Researcher: The target is a C4-type zinc ribbon domain-containing protein from Verrucomicrobiota.

Target sequence: MLFQDPDFQKLLLLHSRDRRYQKLVQELEELPHELDRMDEKIAVEQKSVELALAEWKNLESQNNTLEKEILSKNELIAKQRNRQLEVKKNEEYQALENEISNLLSKIEEQENEQIEVLLKIDDARETAEVAQGKISERVAEMQEQRDKRASLGEERKVETEELKTEIEETRKDVEPSFLATYDRVKKIVSRPPYMAPINDQKCTGCHLRVSNDVVSSVLVEKKITQCDQCGRIVYVER

Starting minibinder: GRVERGLRQVAELQITLEALAPRLAPRFVGKLRVFFDRIERLLRSPSPRIQERGLDLLRPVRHIAMRRFARQ

Modelled complex:
Amino acid sequence: MLFQDPDFQKLLLLHSRDRRYQKLVQELEELPHELDRMDEKIAVEQKSVELALAEWKNLESQNNTLEKEILSKNELIAKQRNRQLEVKKNEEYQALENEISNLLSKIEEQENEQIEVLLKIDDARETAEVAQGKISERVAEMQEQRDKRASLGEERKVETEELKTEIEETRKDVEPSFLATYDRVKKIVSRPPYMAPINDQKCTGCHLRVSNDVVSSVLVEKKITQCDQCGRIVYVER
Amino acid sequence: GRVERGLRQVAELQITLEALAPRLAPRFVGKLRVFFDRIERLLRSPSPRIQERGLDLLRPVRHIAMRRFARQ
């Protein structure tokens, strides 16, 4: 029986190792893109925190500017009131009083604005503190998962190189005519499996019916045989 | 301590605000009512972090309010 042939069993072992190798290579090819996506999601979360903090800081800066301007105007009022004590003419006194009145009116406008800014500061502070707490926890979890995935990827690289060596050694043990056929099938079939058992006269690789000649070749002639439809090496597990 | 003193300050400011409200701009009065209510809620929180937020807000609001009240 072909399936029981030790040389055919070595080919099945090679195929098993090739299938695993192709999976590992594909996983490693996708790994950089997967890590980049994780990094992008982390950066988006961190940017959200930065924006909330920037808004809070901007409002604090607005409040500081208002406070400095109000202080400056109060100092000017004090200076102008002192000058009023020194003037001799009523017209000069009244001009200073009008200037002081205008400054006071401006201060009141700025105080109204400052109250509105202070309310926004309290809201922005709460938003930023909540965002920082929640997002820091989420980012830490995302970073941990990213690091685990990268570490697993490094393990897979080592495994891939070890498996490559095992495949080279297994190829040396395969009967040359079997190996030649196998290598031709690998060029025909774009992805594993390259070998598939027959069930109910169907190739389990492409799921199409094989001819009576193929079944006879496998069972009666006991020779390495390909599916008529897809070209995969077919066999019966007996 | 500081939270209890802050609550007394807010209560005094609220009484003064309502006494002076007819002589103050309605929008200013409305904004101060919102602030004093918010500060009171923050100071009554069991969280020291939230209480400190209330004290931080009280200081500048009190300064603005008292200066405006003094001009009446």

All structures and changes in binding here come from computational prediction, not laboratory measurement.

The first trial makes the binder substitutions R53→Y + I64→Q + R67→D. What happens?

Modeller: They are predicted to be severely damaging. In the starting binder, R53 forms salt bridges with the target's D122 and E126, R67 pairs with its E111, and I64 rests against its E111, Q114 and I115. The variant cannot be placed reliably. Removing two positive charges and adding a negative one probably suits this acidic surface poorly.

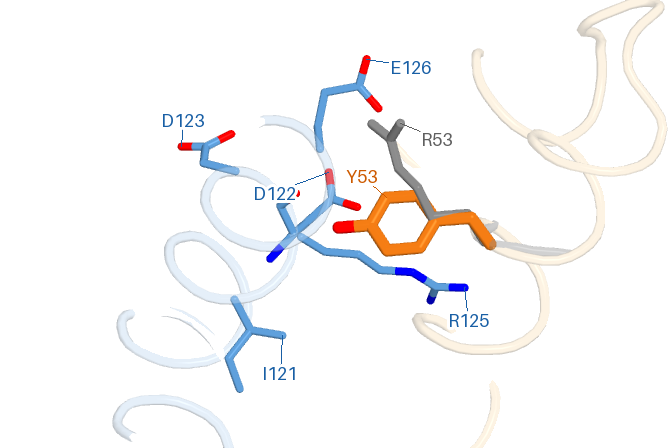
R53→Y overlaid on the earlier pose, with the old side chain gray, the new one orange, and target residues including D122, R125 and E126 blue. Dashes in these pictures mark polar contacts in a single prediction; the text goes by what most predictions agree on, which may be fewer bonds.

Researcher: What about K31→L + R38→E + I64→T?

Modeller: This set is predicted to be advantageous and becomes the template for further substitutions. L31 keeps the lysine's contacts with target I115 and E116, while T64 adds a hydrogen bond to target Q114. E38 gives up salt bridges to target D122 and D123 and puts a like charge near D122, so the gain may come despite it.

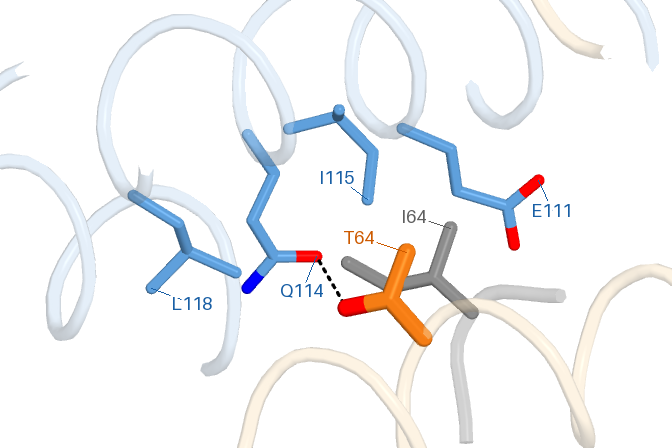
I64→T beside target E111, Q114, I115 and L118.

Researcher: And L42→P + R49→S on that template?

Modeller: The pair is predicted to be very damaging. Binder L42 only grazes target D122, while R49 pairs with target E126 and E129. No dependable pose emerges afterwards. Serine cannot replace those salt bridges, and proline may disrupt the binder's second helix.

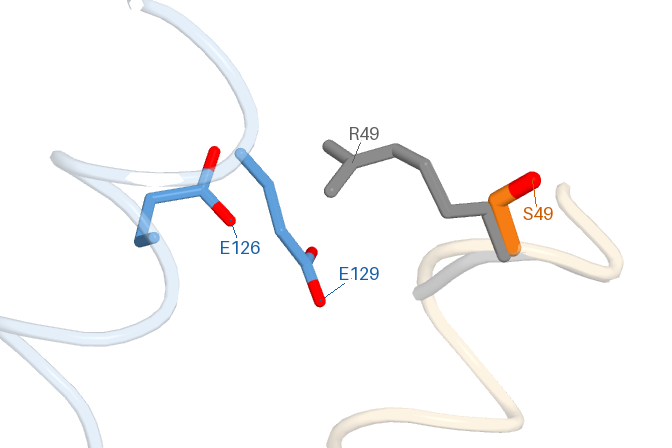
R49→S overlaid on the earlier pose, near target E126 and E129.

Researcher: How does V61→A + R68→E + R71→K fare?

Modeller: It is predicted to be strongly damaging, leaving the binder's placement uncertain. In the template's third helix, V61 touches target L118, R68 pairs with target E108 and E111, and R71 also reaches E111. A glutamate at 68 would probably be repelled by those acids, though the other substitutions may contribute.

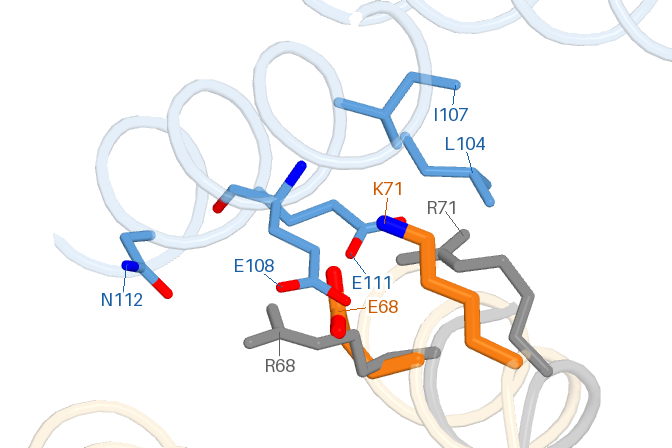
R68→E + R71→K overlaid on the earlier pose, near target E108, E111 and N112.

Researcher: What does F35→Y + R68→L do?

Modeller: This too is predicted to be severely damaging, with no reliable pose. The template's F35 lies on a hydrophobic patch formed by target I115, L118 and L119. Tyrosine would bring a hydroxyl to that patch, while leucine at 68 cannot form the arginine's salt bridges.

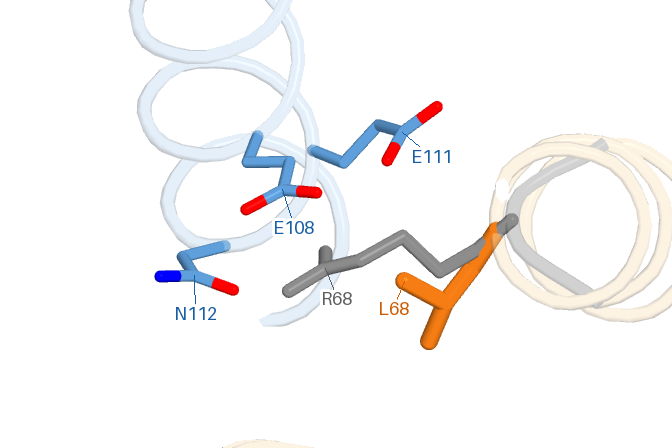
R68→L overlaid on the earlier pose, near target E108, E111 and N112.

Researcher: And L31→S + T64→V?

Modeller: Together they are predicted to be advantageous, and both enter the template. S31 keeps only a faint contact with target I115. V64 loses the hydrogen bond to target Q114 but fits against that residue, E111 and I115. Valine is shaped like threonine and is nonpolar, which may suit this spot, although neither substitution is tested alone.

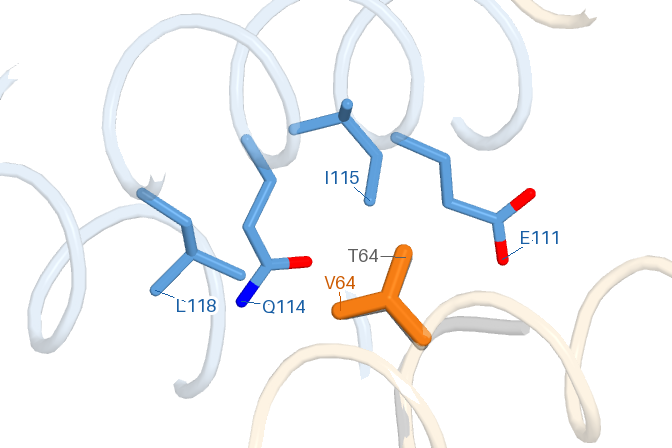
T64→V beside target E111, Q114, I115 and L118.

Researcher: What comes of F28→A + L57→K?

Modeller: That trial is predicted to be damaging. Binder F28 covers target E111, N112 and I115, whereas alanine scarcely reaches N112. K57 gains a salt bridge to target D122, but binder R53 loses its own to the same residue. The design seems to trade one charge pair for another while giving up packing.

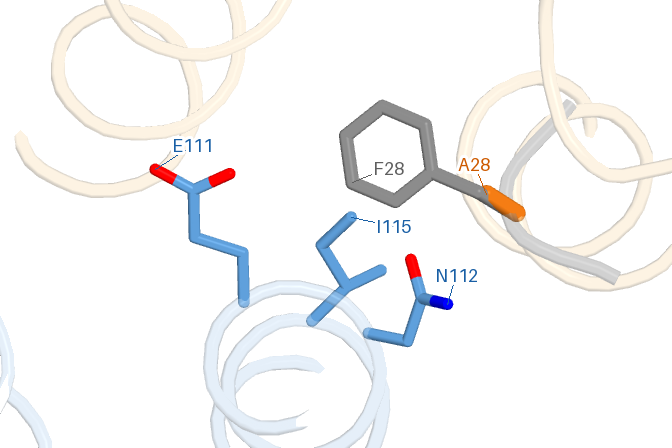
F28→A beside target E111, N112 and I115.

Researcher: How about F35→M + R49→F + R67→Y?

Modeller: These are predicted to be highly damaging. The template's R67 pairs with target E67 and E111, leans on I70 and hydrogen-bonds to Q114. The variant adopts a different pose: neither M35 nor Y67 holds a steady contact, and F49 meets target Q9 and L13. Losing the arginine's network may help dislodge the binder.

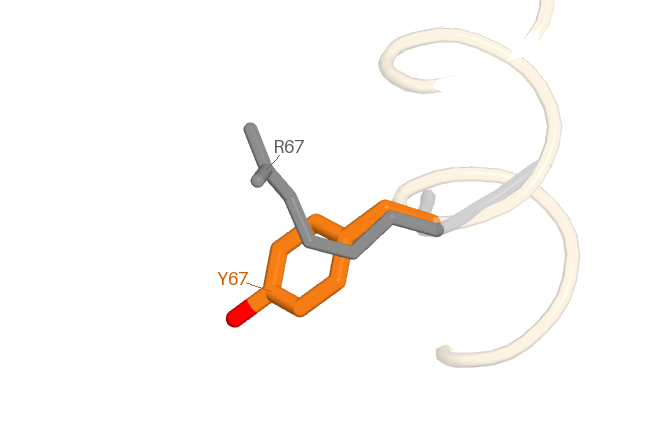
R67→Y with the old binder overlaid on the new pose, where no target residue is close enough to draw.

Researcher: And A25→Q + F28→A + R49→M?

Modeller: The combination is predicted to be very damaging, and its pose is unresolved. In the template, loop residue A25 has no lasting target contact and R49 only brushes target E126 and E129. Removing the F28 ring is therefore a plausible cause, but a larger side chain in the loop could also matter.

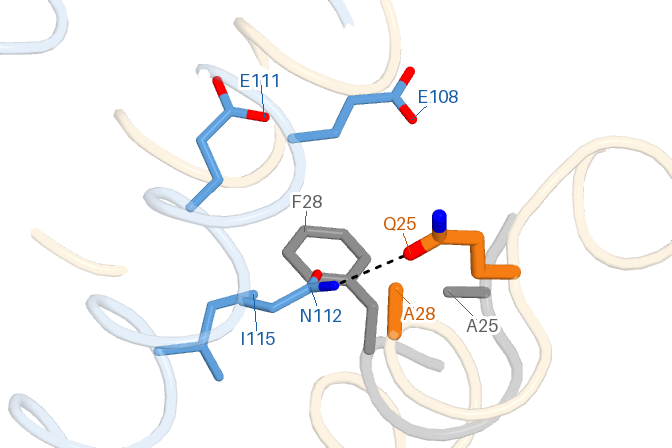
F28→A + A25→Q with target E108, E111, N112 and I115.

Researcher: What about R67→Y + R68→S?

Modeller: Replacing both is predicted to be severely damaging. These arginines supply salt bridges to target E67, E108 and E111, plus hydrogen bonds to its N112 and Q114. The variant has no trustworthy placement, probably because neutral hydroxyl groups cannot stand in for two positive charges.

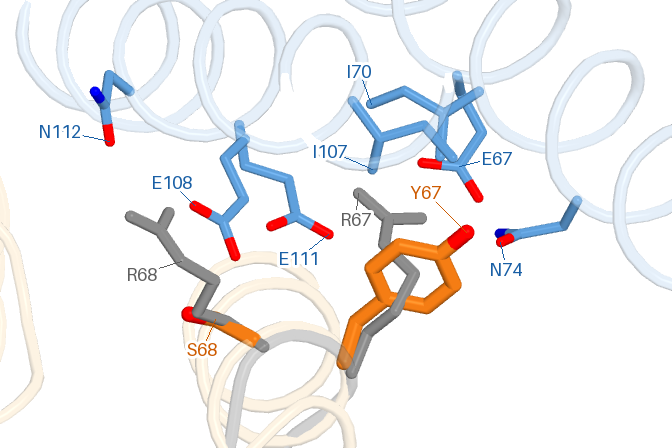
R67→Y + R68→S overlaid on the earlier pose, near target E67, I70, E108, E111 and N112.

Researcher: What happens with L32→Y + V61→L + R71→F?

Modeller: They are predicted to be strongly damaging, with no clear pose. The template's L32 sits against target I115, V61 skims target L118, and R71 pairs with target E111. Phenylalanine removes that charge pair, and the larger residues at 32 and 61 may crowd the interface.

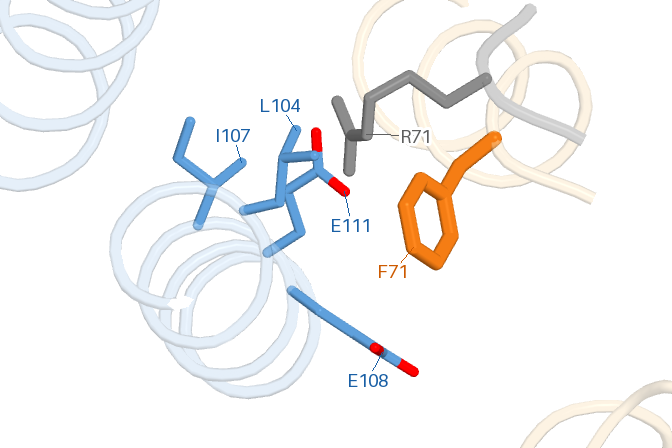
R71→F with target L104, I107, E108 and E111.

Researcher: And L57→P + R68→M?

Modeller: This pair is predicted to be highly damaging. M68 hardly reaches target E108, E111 and N112, all of which the arginine engages. P57 keeps only slight contact with target D122 and R125, and may distort the third helix. Elsewhere, binder F35 loses target I115, and R53 loses its salt bridge to target D122.

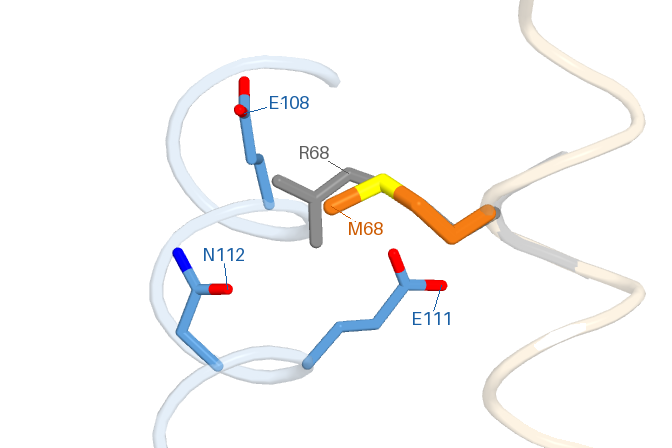
R68→M beside target E108, E111 and N112.

Researcher: How does L32→V + V64→Y turn out?

Modeller: It is predicted to be very damaging. Both template residues touch target I115, and the variant cannot be positioned with confidence. Tyrosine may be too bulky for the space at 64, while the shorter valine at 32 may lose its reach.

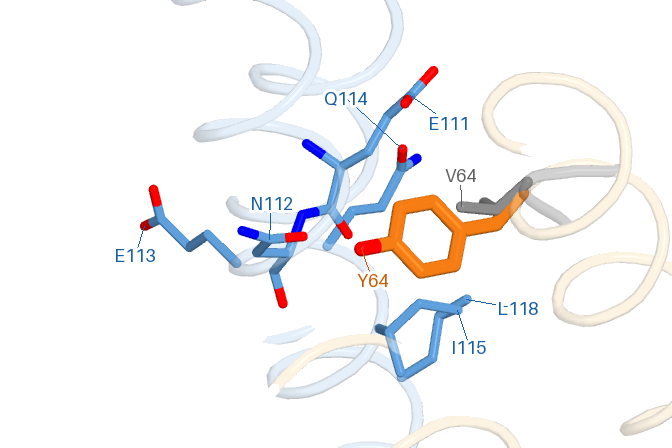
V64→Y overlaid on the earlier pose, near target E111, Q114, I115 and L118.

Researcher: What about R27→H + R53→K + R68→P?

Modeller: The three together are predicted to be severely damaging, and no reliable pose results. In the template, R27 pairs with target E116, R53 with target D122 and E126, and R68 with target E108 and E111. Lysine keeps its charge, but histidine is mostly neutral, and proline both removes a charge and probably strains the helix.

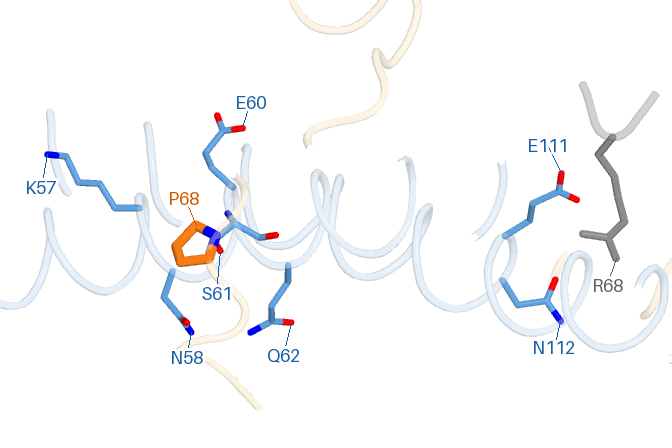
R68→P overlaid on the earlier pose, with target residues including S61, E111 and N112.

Researcher: And S31→V + R49→A?

Modeller: These are predicted to be tolerated, with essentially no change, so the template stays as it is. V31 gains packing against target I115 and L119, while A49 drops the arginine's marginal contacts with target E126 and E129. R49 looks dispensable here, though a gain and a loss could be cancelling.

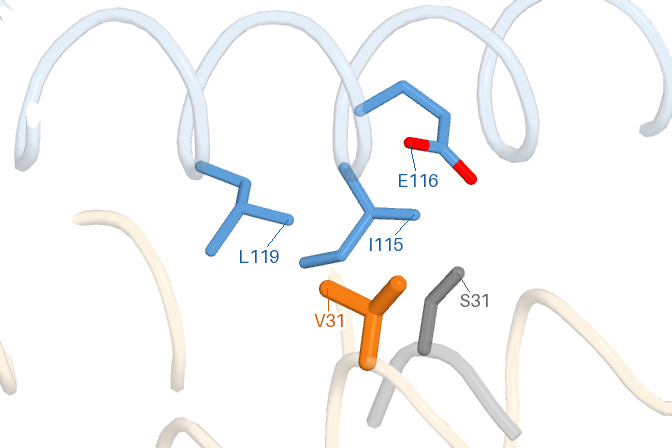
S31→V beside target I115, E116 and L119.

Researcher: What does F28→Y + R68→H give?

Modeller: A variant whose substitutions are predicted to be strongly damaging, and whose placement is uncertain. Histidine is shorter than arginine and usually uncharged, so it probably cannot maintain the salt bridges to target E108 and E111. The added hydroxyl at 28, where phenylalanine meets target E111, N112 and I115, may also interfere.

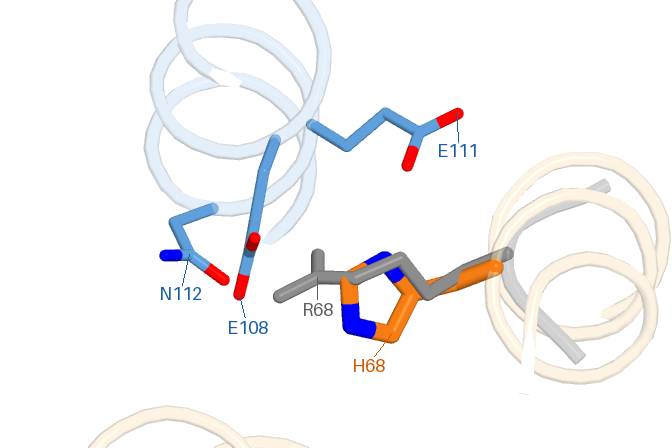
R68→H with target E108, E111 and N112.

Researcher: And F28→L + F35→A?

Modeller: This trial is predicted to be advantageous, and it becomes the template. L28 lies against target E108 and N112, while A35 keeps only L119 of the target's hydrophobic patch. Binder A25 gains a backbone hydrogen bond to target E108, and S31 gains a hydrogen bond to target N112. R68 loses its bonds to target E111 and N112 but keeps its salt bridge to E108. The smaller side chains may let the second helix and nearby loop settle more snugly.

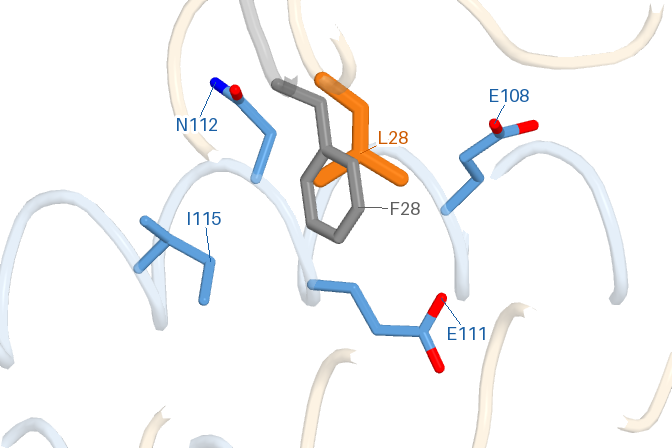
F28→L beside target E108, E111, N112 and I115.

Researcher: Which design is best overall?

Modeller: That latest template, whose predicted binding is far better than the starting binder's. It carries F28→L + K31→S + F35→A + R38→E + I64→V.

Final sequence: GRVERGLRQVAELQITLEALAPRLAPRLVGSLRVAFDEIERLLRSPSPRIQERGLDLLRPVRHVAMRRFARQ

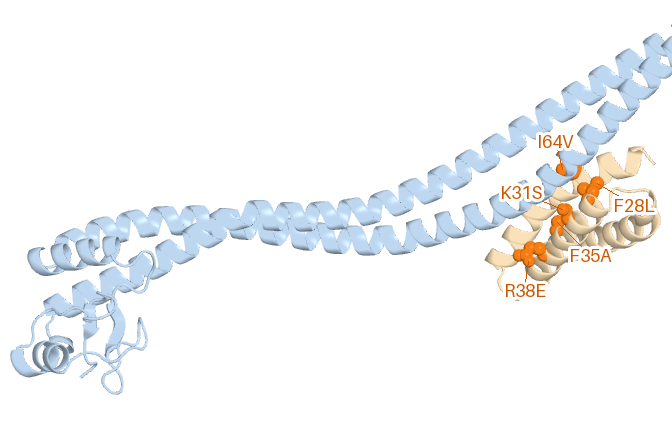
The final complex, with the target pale blue, the binder pale orange, and side chains that differ from the start as orange spheres.

Researcher: So what does this target want from a binder?

Modeller: The predictions favor positive charges around a compact nonpolar centre. Binder R67, R68 and R71 engage target E67, E108 and E111, while R53 meets target D122, D123 and E126, and R27 meets target E116. Every trial replacing any of these five arginines fares much worse, although always alongside other substitutions. Binder D56 supplies the opposite charge for target R125.

In the centre, the predictions favor modest hydrophobic side chains, with binder L32, L57, P60, V61 and V64 covering target I115 and L118. Leucine at 28 with alanine at 35 is preferred to two phenylalanines, and positions 31 and 49 appear more flexible. They argue against prolines introduced into the helices, an aromatic ring at 64, alanine at 28 and, most consistently, neutral or acidic residues at 67 and 68.